A leucine on one of the target's helices lies at the middle of a mostly hydrophobic patch, with charged and polar residues around the rim. The target is a PilZ domain-containing protein from Sphingomonadaceae, and the binder is a helical miniprotein of 87 residues. All structures and binding outcomes here come from computer prediction, not laboratory measurement.

Target sequence: MASRWRRRRVCELRAEGMAQMVALRDISGSGARLDTRHPPALGAQVELRHPHAGSIIARVSEIGEGEIRISFDRQEGSVAFALGAIAADMTRD

Starting binder: SGEEMAEEVIRAFDLAVERMIRNGVDIRELFDEFAEILRDNLSPSELRALLRSFLKRYRRKRERSPDHREFFDEFLSLIKEFLEEVQ

That leucine is the target's Leu83, and the binder's first two helices lie across it. Each design mutates the parent, meaning the best binder so far.

## Positions 33 and 36

Glu33Leu+Glu36Leu replaces two glutamates that form salt bridges with the target's Arg4. Is this design predicted to bind more tightly than the parent? No, binding comes out weaker.

Leu33 keeps the glutamate's contacts with the target's Ile86 and Met90, but Leu36 finds no steady partner. This charged rim may prefer polar side chains.

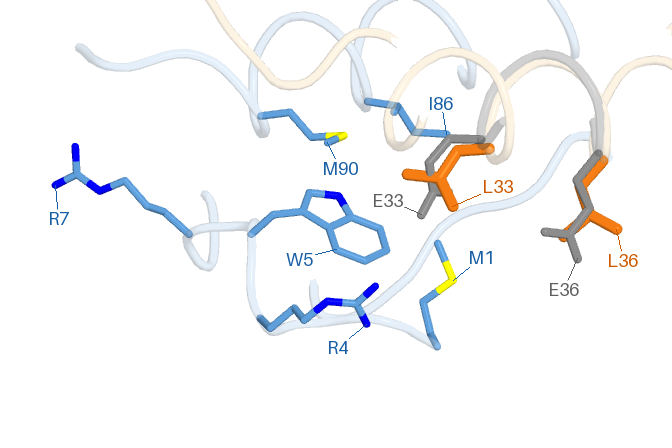
Glu33Leu+Glu36Leu near Arg4, Ile86 and Met90, with old side chains gray, new ones orange and target residues blue. These views use one predicted model apiece and draw its polar contacts as dashes; the discussion ignores those that don't recur across predictions.

## Positions 13 and 36

Phe13Met+Glu36Gln changes a ring touching the target's Leu83 and a partner of its Arg4. Might poorer binding be expected? No, it should be similar, and the parent stays.

Met13 makes no lasting contact, Gln36 only grazes the target's Met1, and both Arg4 salt bridges disappear. Those bridges seem dispensable.

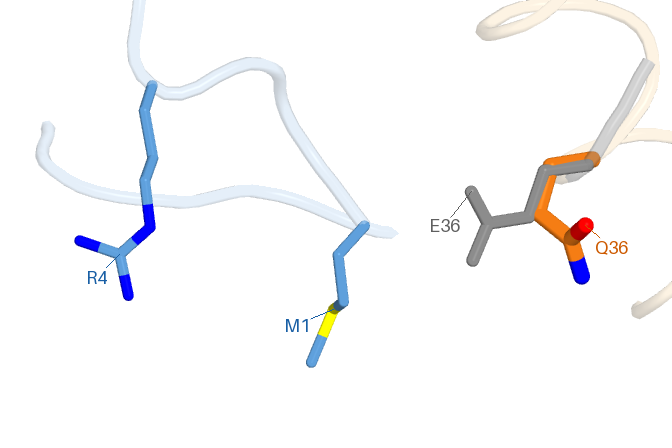
Glu36Gln near the target's Met1 and Arg4.

## Positions 37 and 41

Ile37Glu+Asn41Thr alters the isoleucine against the target's Ala82, Leu83 and Ile86, and the asparagine against its Val79. Is this design predicted to be worse at binding? Yes, far worse.

No reliable bound arrangement emerges. Burying a charge among hydrophobic residues is a likely cause, though Thr41 may contribute.

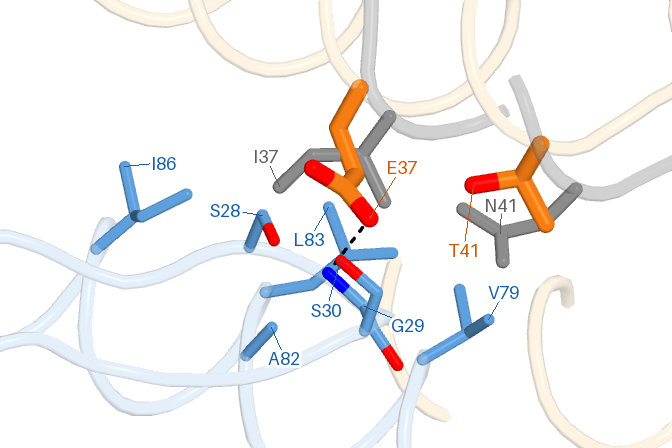
Ile37Glu+Asn41Thr near the target's Val79, Ala82, Leu83 and Ile86.

## Positions 19 and 33

In Arg19Lys+Glu33Arg, the outgoing residues pair with the target's Asp93 and Arg4, respectively. Do the mutations reduce the predicted hold? No, it is about the same, so neither is kept.

Lys19 loses its salt bridge and only brushes the target's Ala88 and Thr91. Arg33 bridges to the target's Asp26 and hydrogen-bonds to its Ile27 backbone. A gain may be offsetting a loss.

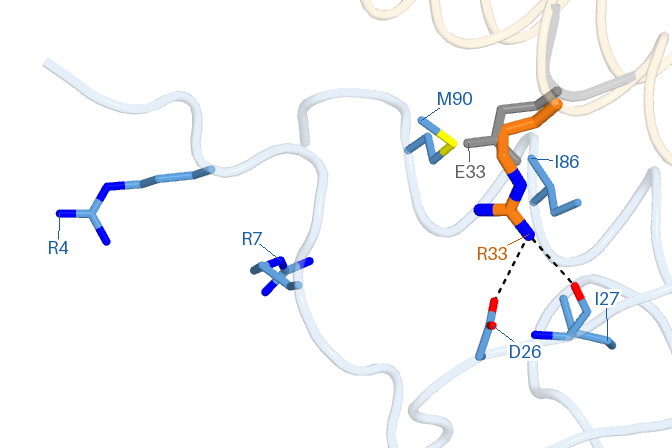
Glu33Arg near the target's Asp26, Ile27, Ile86 and Met90.

## Positions 8 and 19

Glu8Asp+Arg19Leu changes a glutamate bonded to the target's Gly77 backbone and the arginine paired with its Asp93. Should we expect the binder to improve? No, expect a decline.

The shorter Asp8 loses the hydrogen bond, while Leu19 meets the target's Ala87 and Thr91 but cannot form a salt bridge. Either loss could matter.

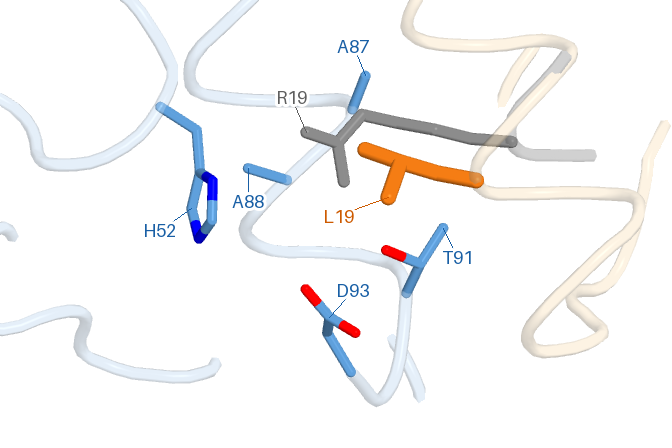
Arg19Leu near the target's Ala87, Thr91 and Asp93.

## Positions 34 and 48

Phe34Leu+Arg48Pro replaces a ring resting on the target's Leu83, Ile86 and Ala87, and a third-helix arginine with no steady target contact. Is binding predicted to tighten? Yes, and this design becomes the parent.

Leu34 still touches Leu83 and Ile86, while the binder's Leu30 gains the target's Ile86 and Ala87, and its Ala12 gains Ala80. A smaller side chain may let the helices settle closer, although Pro48 could help indirectly.

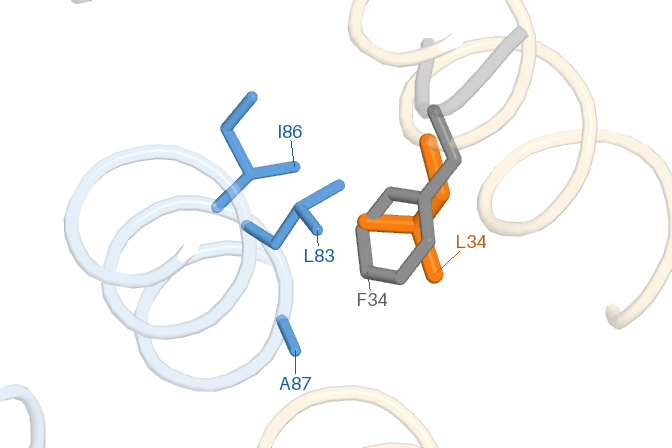
Phe34Leu near the target's Leu83, Ile86 and Ala87.

## Positions 30, 33 and 34

Leu30Val+Glu33Arg+Leu34Gln changes two leucines covering the target's helix from Leu83 to Met90, and a glutamate now paired with its Arg6. Might this design be expected to bind more poorly? Yes, poorer binding is expected.

Arg33 again reaches the target's Asp26, but Val30 keeps only Met90, and Gln34 loses Ile86 while bonding to the Leu83 backbone. A polar amide in this hydrophobic spot is the likeliest cost.

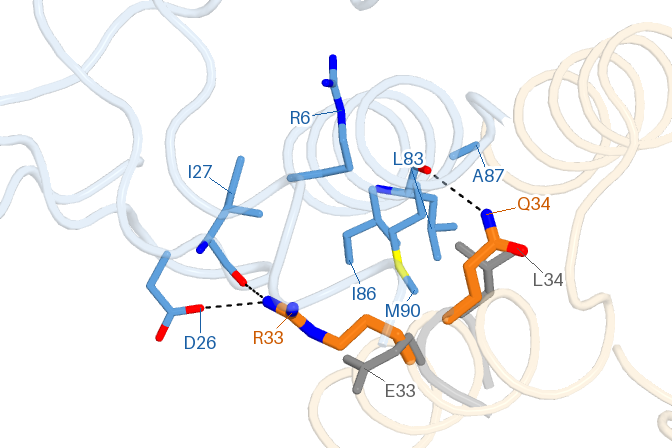
Glu33Arg+Leu34Gln near the target's Asp26, Leu83 and Ile86.

## Positions 37 and 41

Ile37Tyr+Asn41Val swaps residues touching the target's Ser28, Leu83 and Ile86, and its Val79, respectively. Is the design worse than the parent at binding? Yes, the prediction is worse.

Tyr37 reaches further, adding the target's Gly29, Val79 and Ala82, while Val41 only skims Gly29. The binder's Leu34 loses Leu83 and its Ala12 loses Ala80, so the ring may be propping the surfaces apart.

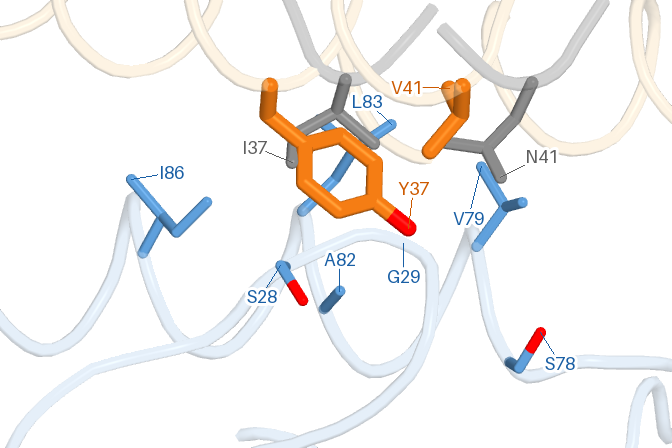
Ile37Tyr+Asn41Val near the target's Gly29, Val79, Ala82 and Leu83.

## Positions 4 and 33

Glu4Arg+Glu33Arg reverses two binder charges: Glu4 has no steady partner, and Glu33 pairs with the target's Arg6. Does this loosen the predicted hold? No, the hold becomes firmer, and both mutations are carried forward.

The binder's new Arg4 lies against the target's Glu76. Arg33 engages the target's Asp26 and Ile27 backbone, despite sitting near its Arg6. Both arginines face acidic residues, which plausibly helps, but their shares cannot be separated.

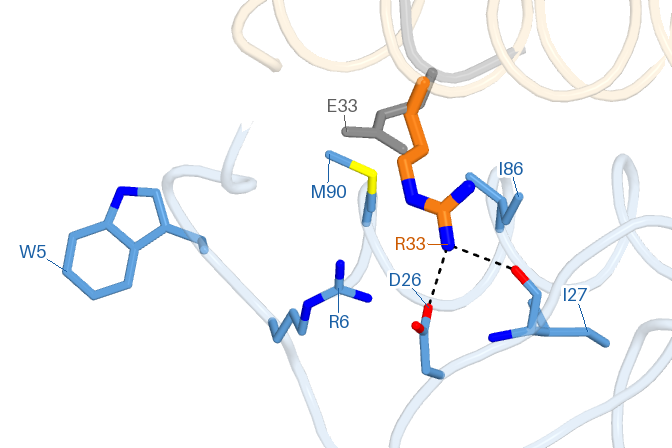
Glu33Arg near the target's Arg6, Asp26 and Ile27.

## Positions 8 and 37

Glu8Gln+Ile37Phe removes a negative charge near the target's Glu76 and enlarges the residue against its Ser28, Leu83 and Ile86. Should we expect an improvement? No, a decline is predicted.

Gln8 bonds to the target's Gly77 backbone, and Phe37 spreads as widely as tyrosine does. The binder's Val9 and Ala12 both lose Leu83, again suggesting that a ring here displaces other contacts.

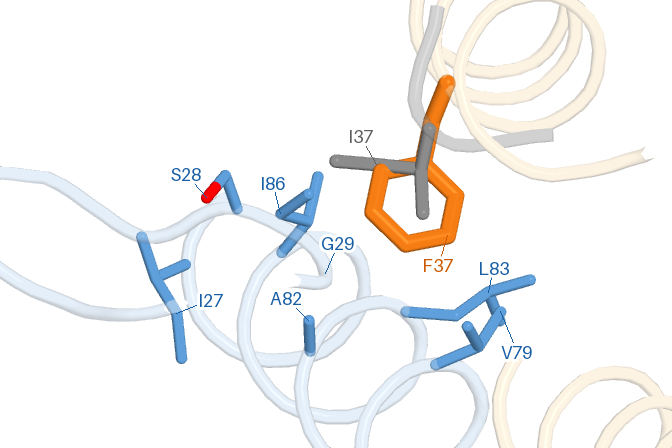
Ile37Phe near the target's Ser28, Val79, Leu83 and Ile86.

## Positions 19 and 23

Arg19Phe+Asn23Ile replaces two residues beside the target's Thr91, with Arg19 also touching its Ala87 and Ala88. Is this design predicted to bind more tightly? No, far more weakly.

The binder has no dependable placement. The target's helix gives way to a polar loop here, which probably favors side chains that can hydrogen-bond.

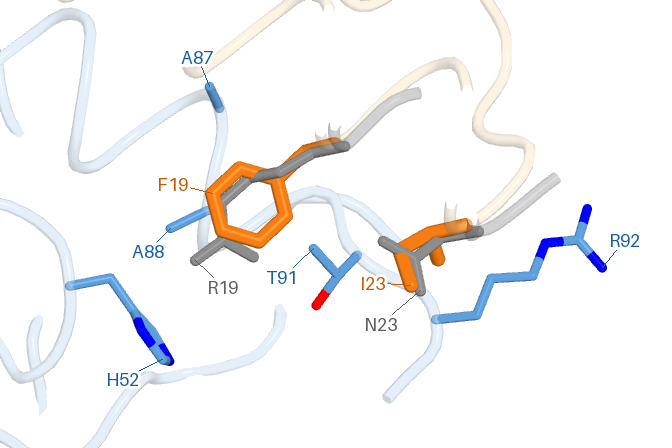
Arg19Phe+Asn23Ile near the target's Ala87, Ala88 and Thr91.

## Positions 13, 30 and 84

Phe13Met+Leu30Val+Glu84Ala changes the ring on the target's Leu83, the leucine on its Ile86, Ala87 and Met90, and a glutamate without steady target contact. Might binding be expected to suffer? No, it should be similar, and the parent is retained.

Met13 and Ala84 have no lasting partners, and Val30 keeps only Met90. The binder's Asn23 gains a hydrogen bond to the target's Thr91 backbone, perhaps compensating.

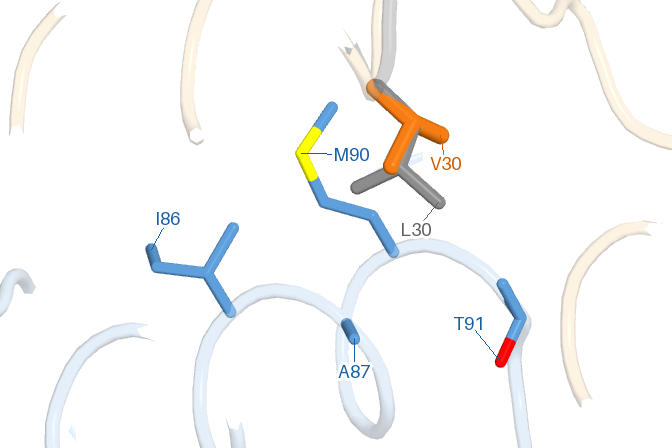
Leu30Val near the target's Ile86, Ala87 and Met90.

## Positions 30 and 33

Leu30Phe+Arg33Leu alters that same leucine and the arginine bonded to the target's Asp26 and Ile27. Is the design predicted to be worse at binding? Yes, by a large margin.

Leu33 touches the target's Ile86 and Met90 but forms neither bond. Phe30 keeps the leucine's partners, yet the binder's Leu34 loses Ile86 and its Leu38 loses Leu83. Crowding and lost polar bonds may compound each other.

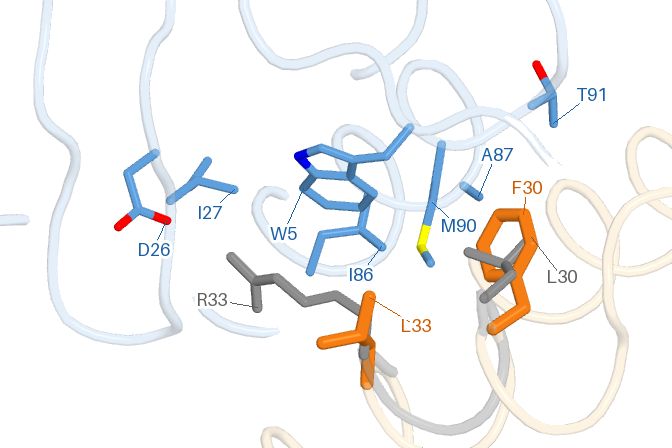
Leu30Phe+Arg33Leu near the target's Asp26, Ile27, Ile86 and Met90.

## Positions 9 and 29

Val9Ile+Glu29Tyr enlarges residues touching the target's Leu83 and Met90, respectively. Does it reduce the hold on the target? Yes, the modelled hold is reduced.

Both contacts persist and Ile9 adds the target's Val79, while the binder's Arg19 loses Ala87. These small shifts do not explain the decline.

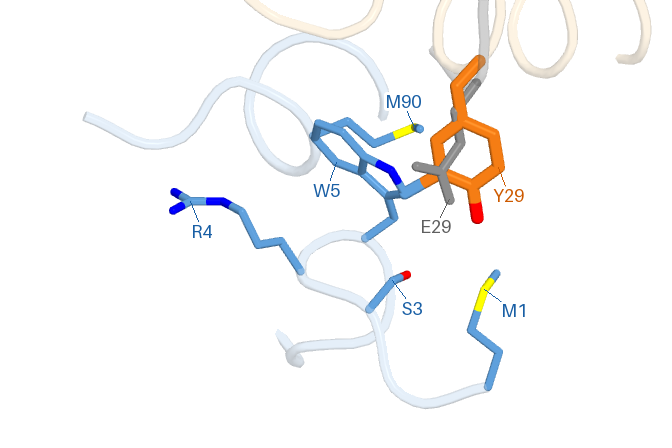
Glu29Tyr near the target's Arg4, Trp5 and Met90.

## Positions 4, 8 and 37

Arg4Trp+Glu8Val+Ile37Leu changes two binder residues beside the target's Glu76 and the isoleucine on its Ser28, Leu83 and Ile86. Should we expect a better binder? No, expect a weaker one.

Trp4 still touches Glu76 but offers no opposite charge, and Val8 only brushes the target's Ala80. Leu37 trades Ile86 for Val79 and Ala82, while the binder's Val9 loses Leu83. Lost charge attraction or shifted packing could be responsible.

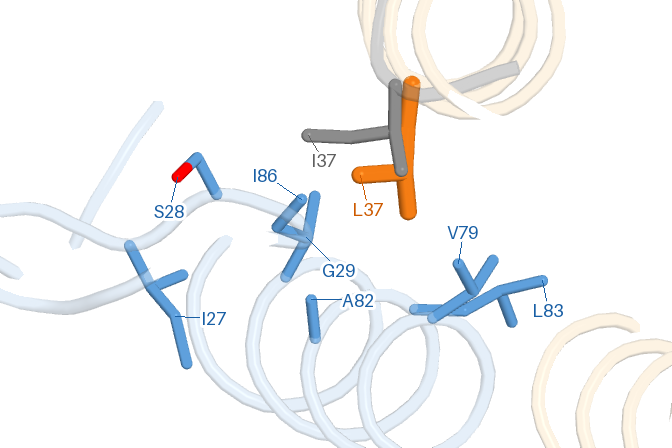
Ile37Leu near the target's Val79, Ala82, Leu83 and Ile86.

## Positions 8, 30 and 37

Glu8Leu+Leu30Val+Ile37Val removes the acid near the target's Glu76 and shortens two residues that share its Ile86. Is this design predicted to bind more tightly than the parent? Yes, and it becomes the new parent.

Leu8 lightly touches the target's Glu76, Gly77 and Ala80, Val30 keeps only Met90, and Val37 only Leu83. The binder's Asn23 now hydrogen-bonds to the target's Thr91 backbone and Asp93. Less repulsion and less bulk may improve the fit together, since earlier designs without the acid, or with Val30, bring no gain.

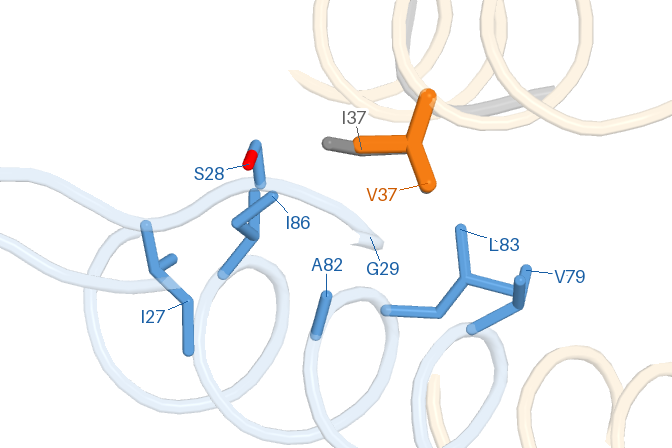
Ile37Val near the target's Ala82, Leu83 and Ile86.

## Positions 20 and 30

Met20Asn+Val30Tyr replaces a methionine grazing the target's Thr91 and the valine against its Met90. Might poorer binding be expected? Yes, much poorer.

The prediction yields no trustworthy complex. Tyrosine may be too large here, echoing Phe30, though Asn20 could also disturb the binder's own core.

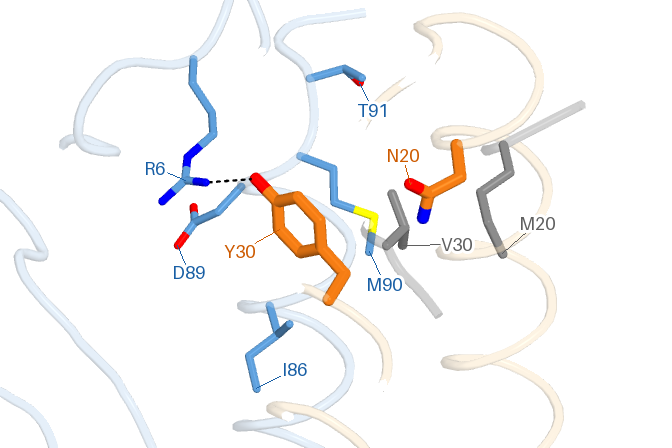
Met20Asn+Val30Tyr near the target's Ile86, Met90 and Thr91.

## Positions 41 and 58

Asn41Ser+Tyr58Arg changes the asparagine touching the target's Gly29 and Val79, and a third-helix tyrosine with no steady target contact. Is the design worse at binding? Yes, it is computed to be worse.

Ser41 keeps only Val79, and Arg58 finds no partner. The binder's Val9 loses the target's Leu83, and its Arg19 loses a hydrogen bond to Thr91. The shorter serine or a disturbed binder fold could account for this.

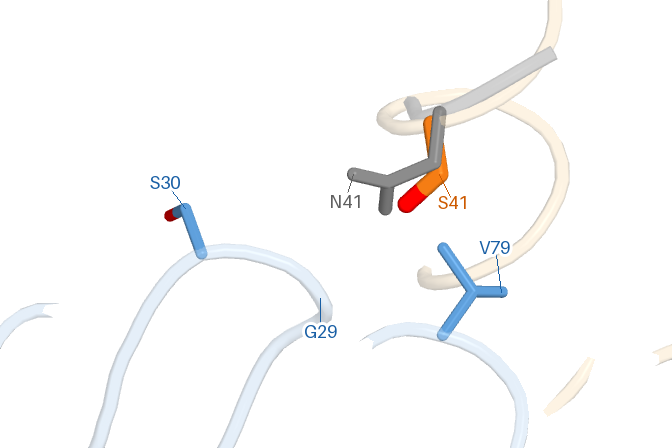
Asn41Ser near the target's Gly29, Ser30 and Val79.

## What the target wants

The best design overall carries Glu4Arg+Glu8Leu+Leu30Val+Glu33Arg+Phe34Leu+Ile37Val+Arg48Pro. It is predicted to bind far better than the starting binder, with a confidently modelled interface.

Final binder: SGERMAELVIRAFDLAVERMIRNGVDIREVFDRLAEVLRDNLSPSELPALLRSFLKRYRRKRERSPDHREFFDEFLSLIKEFLEEVQ

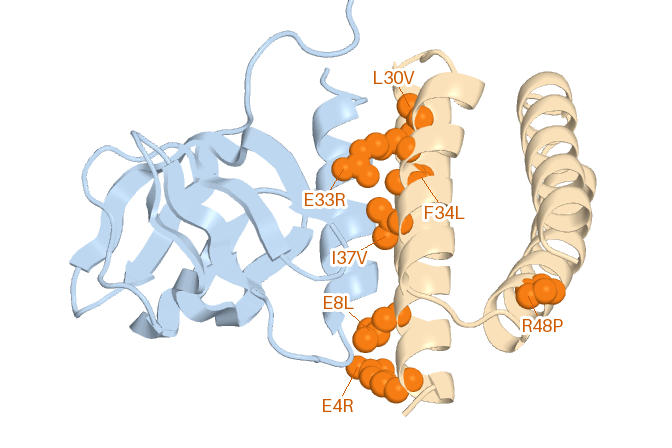
The final complex, with the target pale blue, the binder pale orange and side chains that differ from the start as orange spheres.

The predictions favor hydrophobic cover for the target's Leu83, supplied by the binder's Val9, Ala12, Phe13, Leu34, Val37 and Leu38, with Val30 against the target's Met90. Modest aliphatic side chains suit positions 30, 34 and 37. Designs with rings at 30 or 37, glutamine at 34 or glutamate at 37 all fare worse, even when they add contacts.

At the rim, the predictions mostly favor polar residues. The binder's Arg19, Arg22 and Asn23 engage the target's Thr91 and Asp93, and its Asn41 meets Gly29 and Val79. Near the target's Glu76, the favored pairing is arginine at binder position 4 and uncharged leucine at 8. Arginine also suits position 33, although in the final model its only steady partner is the target's Met90.

Hydrophobic replacements at 19, 23 and 33 are best avoided. Because every design combines mutations, these predicted preferences rest on patterns across designs rather than on isolated changes.